# Tuning an antibody against a cupin protein

The target is a cupin domain-containing protein from Actinocorallia, and the sequence here may be just one domain of it. The site consists mostly of β-strands with some adjoining loops, and it mixes hydrophobic, polar and charged side chains. The binder is an antibody Fv, the paired variable domains of a heavy and a light chain.

Target sequence: MSFVVHVADAVLEASGDGTAAAVLHEAGGVERGIWEIEPGTATDIEADEIFVVIEGRATIVIEDGPTLEVGPGDVCVFDKGARTTWHVHERLRKVYQITGSGG

Starting design: VH: EVQLQQSGPELVKPGASVKISCKASGYFSRRQLINWMKQSPEKSLEWIGEILMSEGKTTDNQKFKAKATLTVDKSSSTAYMQLKSLTSEDSAVYYCARNMGYYWGQGTSVTVSS VL: DIVLTQSPASLAVSLGQRATISCRASESLTRDGVTFLQWYQQKPGQPPKVLIYAGSHLESGVPARFSGSGSGTDFSLNIHPVEEDDIAMYFCQQLRKLPFTFGGGTKLEIK

Co-folded model of the target and the binder:
Amino acid sequence: MSFVVHVADAVLEASGDGTAAAVLHEAGGVERGIWEIEPGTATDIEADEIFVVIEGRATIVIEDGPTLEVGPGDVCVFDKGARTTWHVHERLRKVYQITGSGG
Amino acid sequence: EVQLQQSGPELVKPGASVKISCKASGYFSRRQLINWMKQSPEKSLEWIGEILMSEGKTTDNQKFKAKATLTVDKSSSTAYMQLKSLTSEDSAVYYCARNMGYYWGQGTSVTVSS
Amino acid sequence: DIVLTQSPASLAVSLGQRATISCRASESLTRDGVTFLQWYQQKPGQPPKVLIYAGSHLESGVPARFSGSGSGTDFSLNIHPVEEDDIAMYFCQQLRKLPFTFGGGTKLEIK
């Protein structure tokens, strides 16, 4: 199926925890979509992931790794298992691809 | 708005086990990290551990490793915590939470009485 | 484990006055300019609610009479002016290192 989505205008489903998402495509253990998070602090254990930030700004602290600053136009890559703390300064919307989601 | 729904209160005898459930809504990101906390009447909150919904991978506070076992049922978006060999020290309100304590379940009261 | 020492344990304040709650960490909660401290309010029969994140940032929907300050190991939550709705328990929490830990709590009452 081929289609176009304007990321800034996409309607996302809220999770009730300050995040929202829409899964655009899922096949072969690869998930692709749009994700959004409100300002605040969040911790996570990351999947094998690449994403591009469309809106917002965050500082991402990787526990045995670098501190990353991300904003619109930036691409970020995570290795699976990275423990992160996100400090979201402005509501952040990203387009992502996650691999190894066979779970 | 329903985010995390916990199972109801438990009144149990010493030495028994109890299993507390925490059903998460909105599981589009099956990567949700569920945290568990204990709050006793006279003590601060304590972090028990966390579990990754997608894989069942846990990180436990060593203090609770022998007491609490964390599991998930990914198909129902439900996390569980089993407390075993209960004593009066385990009487508390237990919470699940996500986004590092931004969103909490309503709490599950566990009362251990002889 | 990072120990958070919260003081006072109990605080009685007149309406309209200032309440100040201290949280002291056994090691720095700041890394690369990022502060890993949150403040929570907990009313009876309810779960905790985030008031302040990253040491000083006000959570959306929280009244401006709440403020957080401090860095490194010494942090404060200020409430001014104190209102009746502020009767609650208050906790600090660190997110810097596992296991995550909480302060012992402060009970705020109106005198």

All structures and binding effects here are computed estimates that experiments would have to confirm.

Binder residues carry the prefix H: (heavy) or L: (light), and target residues have none. Numbering runs sequentially along each chain and follows no antibody scheme. Each round makes one mutation in the template, the best design so far. A mutation is carried forward only if it improves on that template.

## Round 1: L:F36Y

Does L:F36Y leave binding unchanged?

Result: No, predicted binding goes down sharply. In CDR-L1, L:F36 rests against V61 and T85, but with tyrosine the antibody has no reliable placement on the target. The only addition is a hydroxyl, which may crowd this patch or be buried without a partner.

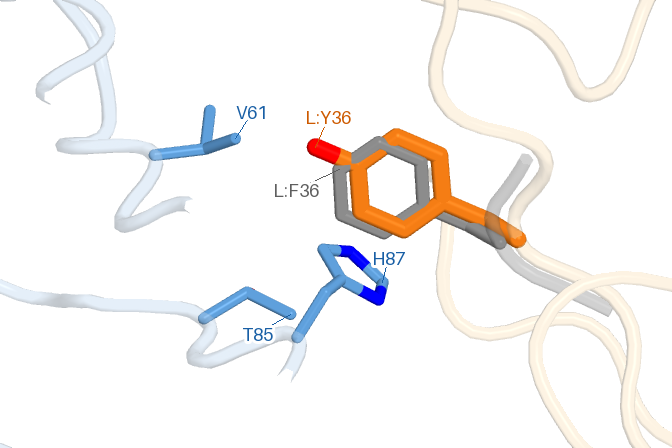
L:F36Y near V61, T85 and H87, with the old side chain gray, the new one orange and target residues blue. In every panel, a dashed line is a polar contact in that particular model; the discussion ignores those that don't recur across predictions.

## Round 2: H:N99A

Is the H:N99A variant a stronger or weaker binder than the template?

Result: Stronger, by prediction, so it becomes the template. In CDR-H3, H:N99 hydrogen-bonds to the D17 backbone and lies against D17 and A42. Alanine instead makes a backbone-to-backbone hydrogen bond with T43. Next door, H:M100 leaves T43 for T19, W35 and D44, while H:Y102 loses its bond to the T41 backbone. The smaller side chain seems to let the loop resettle, bringing methionine onto a more hydrophobic surface.

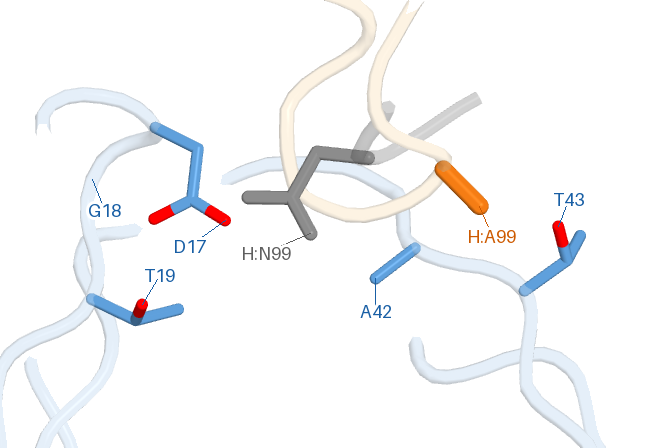
H:N99A with D17, G18, T19, A42 and T43.

## Round 3: L:F36P

Would the L:F36P variant be preferred over the template for engaging the target?

Result: No, the template is predicted to bind far better. Proline removes the aromatic ring that covers V61 and T85 and restricts the backbone, and no convincing complex emerges. Since tyrosine also fares badly, the position appears to need phenylalanine's particular size and nonpolar edge.

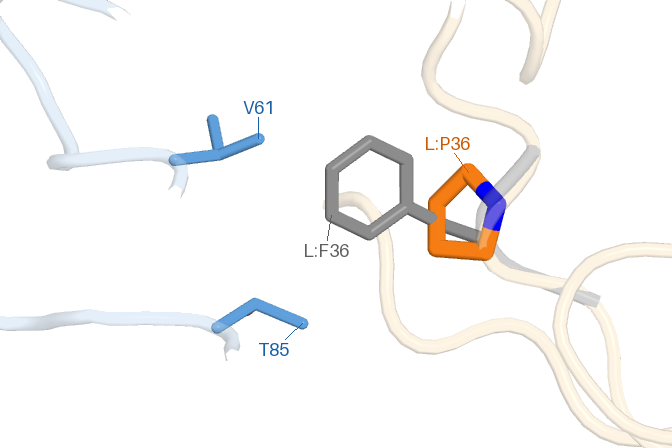
L:F36P laid onto the earlier design's pose, beside V61 and T85.

## Round 4: H:R98Y

Is it true that H:R98Y would leave binding unaffected?

Result: No, binding is expected to drop steeply. H:R98 in CDR-H3 lies along D17, forms a salt bridge with it and hydrogen-bonds to the S15 backbone. Neutral tyrosine cannot replace that charge pair, which may be why the variant's binding position is uncertain.

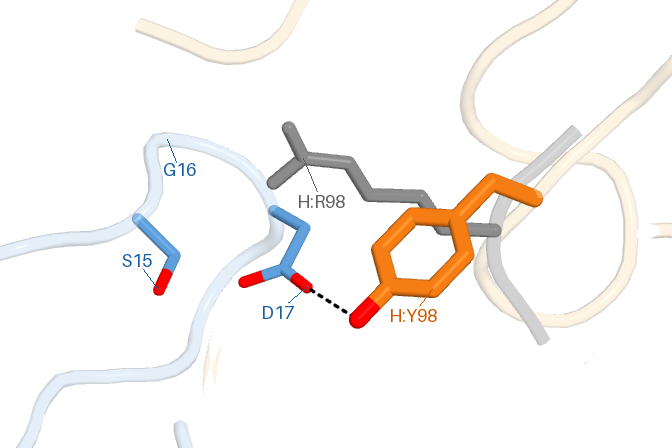
H:R98Y with S15, G16 and D17.

## Round 5: H:R98H

Does H:R98H leave binding unchanged?

Result: No, computed binding falls a long way, again without a dependable pose. Histidine is shorter than arginine and mostly uncharged at neutral pH. Both replacements suggest that reaching D17 and the S15 backbone takes a long, positive side chain.

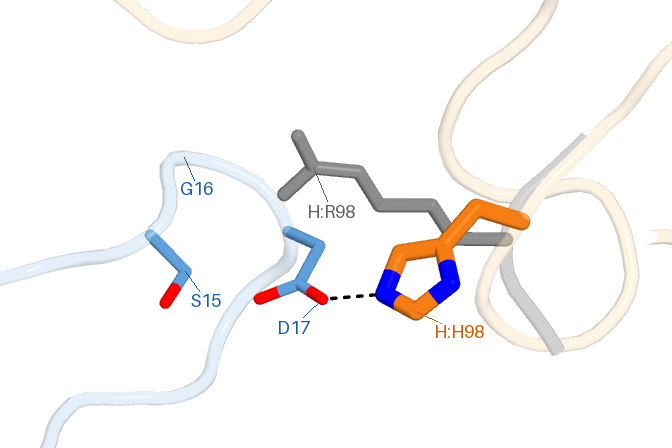
H:R98H beside S15, G16 and D17.

## Round 6: H:A99S

Is the H:A99S variant a stronger or weaker binder than the template?

Result: Much weaker, as modelled. Serine loses alanine's backbone bond with T43 and only grazes D17. H:M100 comes away from T19, W35 and D44, and new contacts from H:Y27 to A21, A22 and V23 do not compensate. Asparagine and serine are both polar and both end up near D17, so a small nonpolar residue probably seats this loop better.

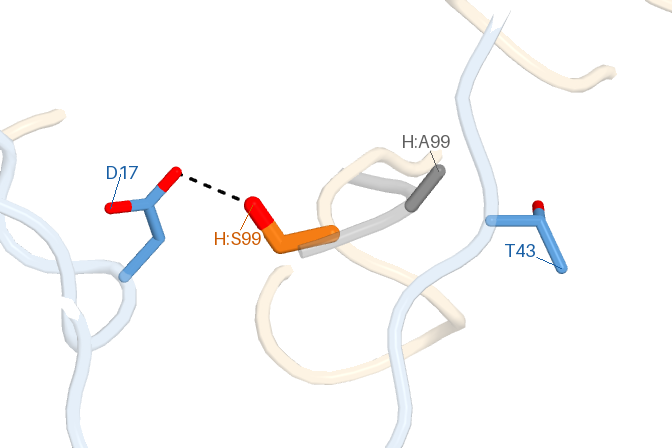
H:A99S with D17 and T43.

## Round 7: H:L33R

Would the H:L33R variant be preferred over the template?

Result: No, the prediction strongly favors the template. H:L33 in CDR-H1 nestles against D44 and I45. Arginine might seem a partner for acidic D44, yet the variant finds no trustworthy pose. A long, charged side chain probably fits poorly where leucine meets hydrophobic I45.

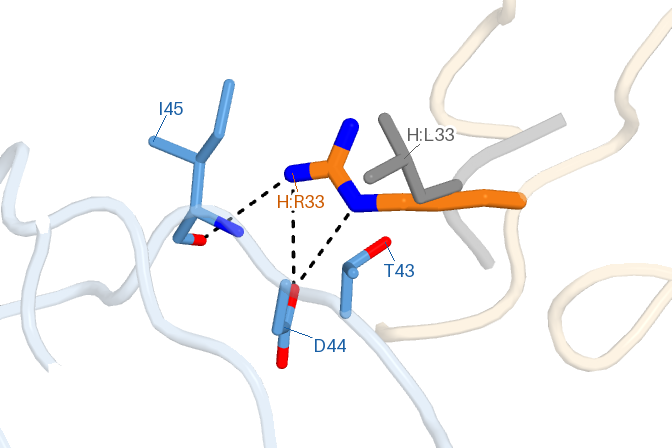
H:L33R near T43, D44 and I45.

## Round 8: H:S54I

Is it true that H:S54I would leave binding unaffected?

Result: No, predicted binding drops greatly. H:S54 in CDR-H2 only brushes S101, and isoleucine makes no lasting contact. The losses appear in CDR-H3, where H:A99 gives up its T43 bond and H:M100 leaves T19 and W35. The bulkier, branched residue may shift how the heavy chain sits.

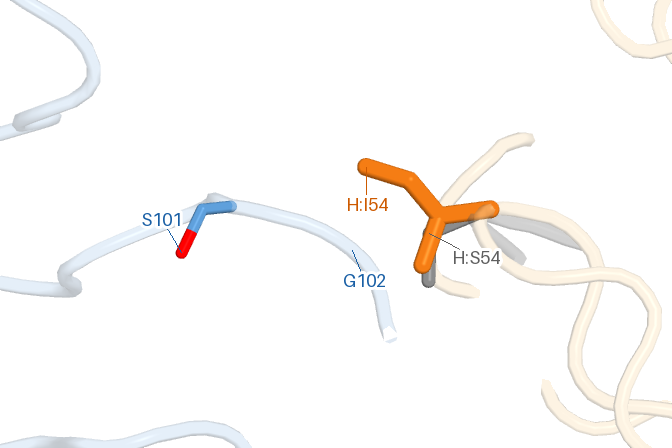
H:S54I with S101 and G102.

## Round 9: L:F100P

Does L:F100P leave binding unchanged?

Result: No, modelled binding goes down heavily, and the pose becomes unreliable. L:F100 in CDR-L3 has only a glancing contact with T43, too little to explain this. Its ring may support the antibody's own loops in a way proline cannot.

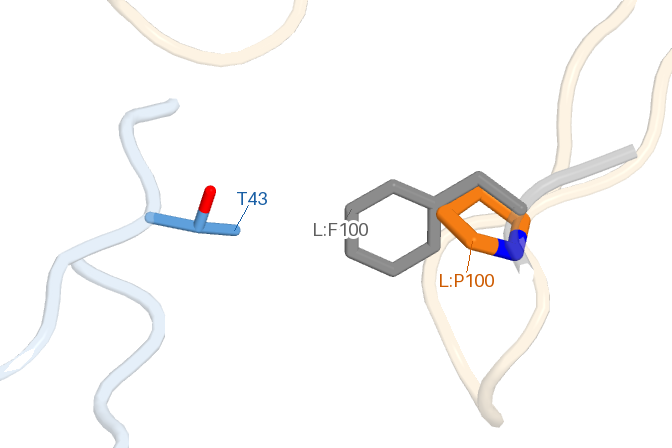
L:F100P near T43.

## Round 10: L:H57L

Is the L:H57L variant a stronger or weaker binder than the template?

Result: Far weaker, by prediction. L:H57 in CDR-L2 has no persistent contact with the target, yet leucine leaves the complex without a well-defined arrangement. The contacts do not explain why.

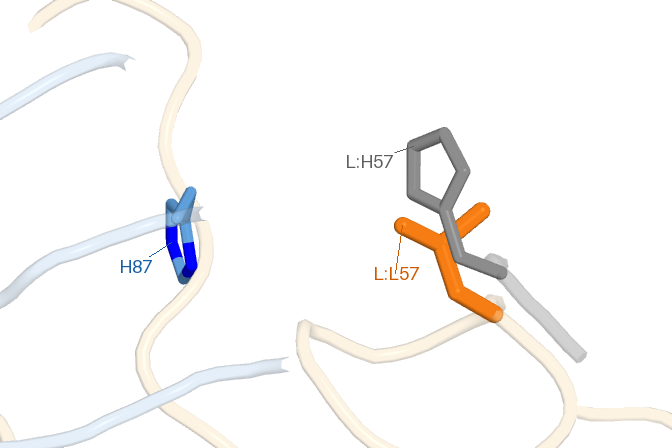
L:H57L with the target's H87.

## Round 11: H:E50Y

Would the H:E50Y variant be preferred over the template?

Result: No, the template is expected to bind much better. H:E50 in CDR-H2 forms a salt bridge with R83, whereas the tyrosine variant has no credible docking position. Losing the negative charge, adding a bulky ring, or both could be responsible.

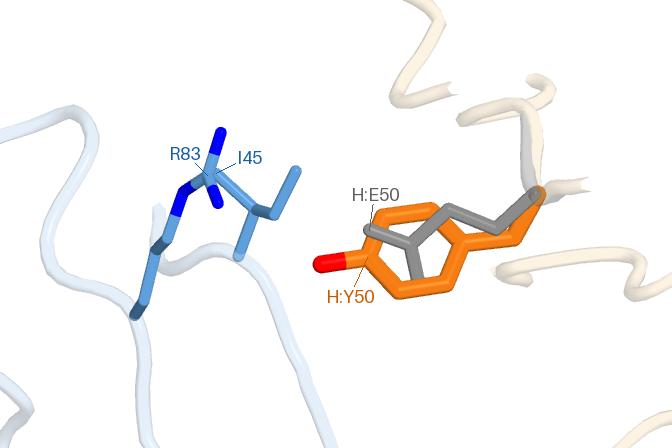
H:E50Y with I45 and R83.

## Round 12: H:G101R

Is it true that H:G101R would leave binding unaffected?

Result: No, predicted binding rises, and H:G101R joins H:N99A in the template. Glycine at this CDR-H3 position offers only a backbone-to-backbone hydrogen bond with T41. Arginine keeps it, adds hydrogen bonds to the backbones of D17 and P39, and lies against G18 and I37. Elsewhere, H:Q3 gains contact with D17, H:Y27 with A21 and H:A99 with T43. Arginine seems to fill unused space, its long stem providing packing and its tip donating hydrogen bonds.

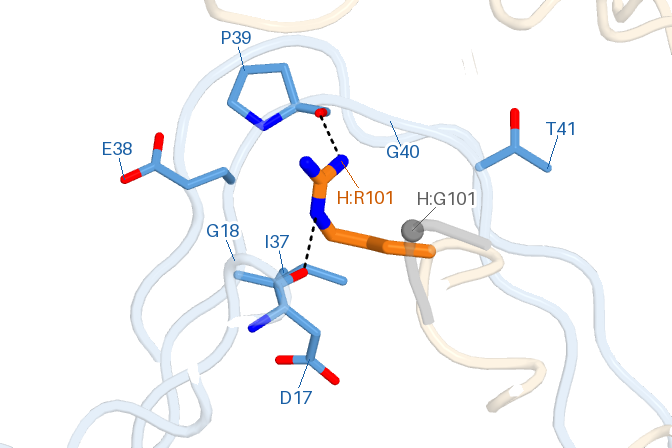
H:G101R among D17, G18, I37, P39 and T41.

## Round 13: H:L33M

Does H:L33M leave binding unchanged?

Result: No, computed binding goes down. Methionine keeps leucine's contacts with D44 and I45 and also reaches T43, while H:M100 loses contact with A42. Touching more of the target need not help: the longer, more flexible side chain may fit less snugly.

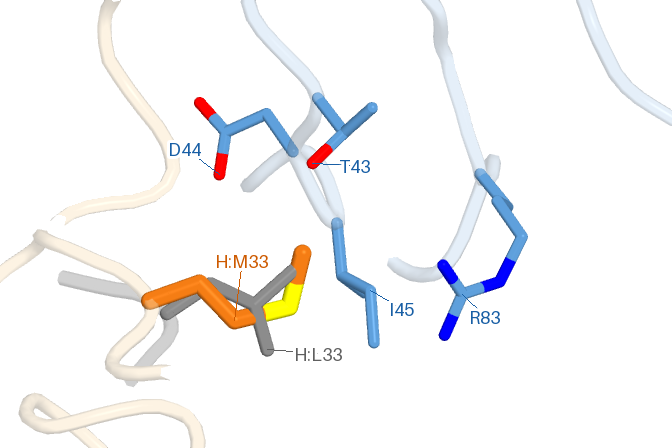
H:L33M with T43, D44 and I45.

## Round 14: H:R31T

Is the H:R31T variant a stronger or weaker binder than the template?

Result: Weaker, as predicted. H:R31 in CDR-H1 holds no consistent target contact in this template, and threonine just skims I45 and A47. H:R101 gains a bond to the E38 backbone but loses its D17 bond and G18 contact, and H:Q3 leaves G16. The cost may be indirect, through a looser hold on the loop around D17.

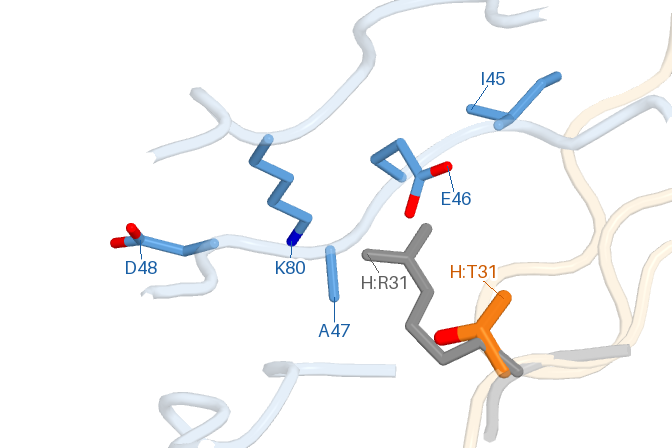
H:R31T near I45, E46, A47, D48 and K80.

## Round 15: H:L33I

Would the H:L33I variant be preferred over the template?

Result: No, the template is modelled to bind better. Isoleucine still meets D44 and I45, but H:L52 loses I45, H:Q3 loses D17 and H:R101 loses G18. Branching closer to the backbone may nudge the surrounding residues. With arginine and methionine also behind, leucine's shape appears to matter as well as its hydrophobicity.

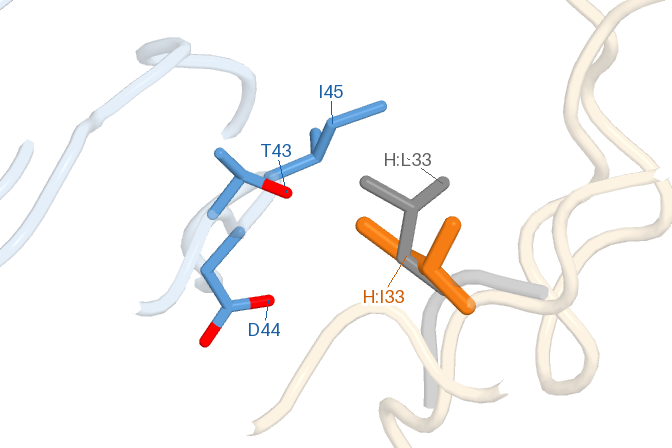
H:L33I beside T43, D44 and I45.

## Round 16: L:L95W

Is it true that L:L95W would leave binding unaffected?

Result: No, binding is expected to fall markedly. L:L95 in CDR-L3 lightly touches T41 and T85, and tryptophan presses against both. L:Y53 also gains T41, and H:R31 bonds to the I45 backbone. However, the hydrogen bonds from H:A99 to T43 and H:R101 to D17 disappear, as does the H:Q3 contact with D17. The large ring probably wins local packing by displacing CDR-H3.

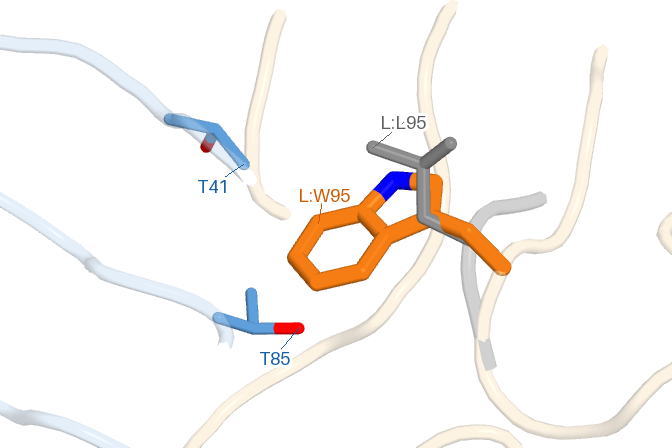
L:L95W with T41 and T85.

## Round 17: L:Y53G

Does L:Y53G leave binding unchanged?

Result: No, predicted binding declines steeply. The framework residue L:Y53 covers P39 and G40, whereas glycine scarcely reaches T41. CDR-H3 rearranges too: H:M100 takes over the backbone pairing with T43, H:A99 bonds to T43 differently and stops packing against it, and H:R101 leans on D17. H:Q3 loses D17. The flat ring likely supports the target's proline-glycine turn, and glycine leaves a gap.

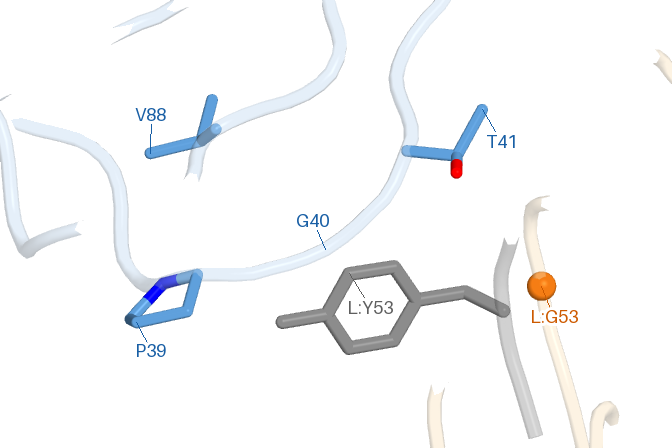
L:Y53G with P39, G40, T41 and V88.

## Round 18: H:Y102W

Is the H:Y102W variant a stronger or weaker binder than the template?

Result: Stronger, by prediction, so the mutation is kept. In CDR-H3, H:Y102 both hydrogen-bonds to T43 and rests against it, and tryptophan retains only the hydrogen bond. L:L95 now packs against T43, while H:Q3 loses D17, H:M100 loses A42 and H:R101 loses its backbone bond with T41. These contacts do not readily explain the gain, though the larger ring may settle the junction between the antibody's chains.

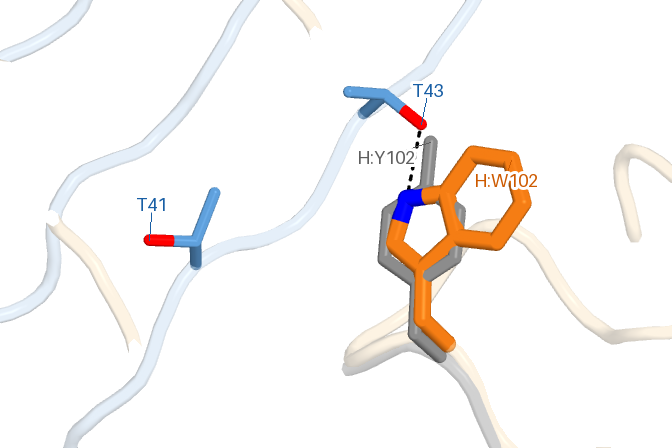
H:Y102W with T41 and T43.

## The final design

The best design overall carries H:N99A, H:G101R and H:Y102W, all in CDR-H3. It is predicted to bind far better than the starting design, and its interface is modelled with confidence.

Final design: VH: EVQLQQSGPELVKPGASVKISCKASGYFSRRQLINWMKQSPEKSLEWIGEILMSEGKTTDNQKFKAKATLTVDKSSSTAYMQLKSLTSEDSAVYYCARAMRWYWGQGTSVTVSS VL: DIVLTQSPASLAVSLGQRATISCRASESLTRDGVTFLQWYQQKPGQPPKVLIYAGSHLESGVPARFSGSGSGTDFSLNIHPVEEDDIAMYFCQQLRKLPFTFGGGTKLEIK

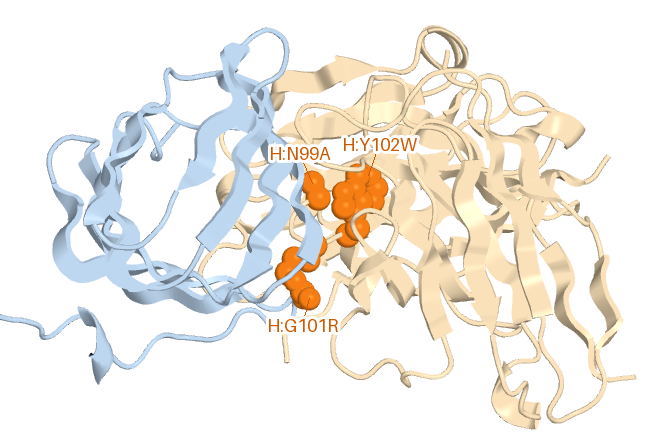
The whole final complex, with the target pale blue, the binder pale orange and the side chains that differ from the start as orange spheres.

## What this target wants from a binder

The predictions favor a CDR-H3 that spans from D17 to T43. That means arginine at H:98 to pair with D17, and small, nonpolar alanine at H:99, whose backbone bonds to T43 while H:M100 covers T19, W35 and I37. Arginine at H:101 reaches the backbones of D17 and P39, and tryptophan at H:102 hydrogen-bonds to T43.

Around this loop, they favor closely fitted side chains: leucine at H:33 against D44 and I45, phenylalanine at L:36 against V61 and T85, and an aromatic ring at L:53 over P39 and G40. Acidic H:E50 complements R83, and H:R31 pairs with E31 in the final model. Other modelled contacts, including H:E55 with K80, H:F28 with W35 and Y96, and L:R31 with the I62 and G65 backbones, are not tested by mutation.

The predictions argue against removing the charge at H:98 or H:50, putting a polar residue at H:99, adding bulk at H:54 or L:95, and placing proline at L:36 or L:100. They also call for caution with near matches at H:33 and L:36, and with residues such as L:H57 that seem to touch nothing.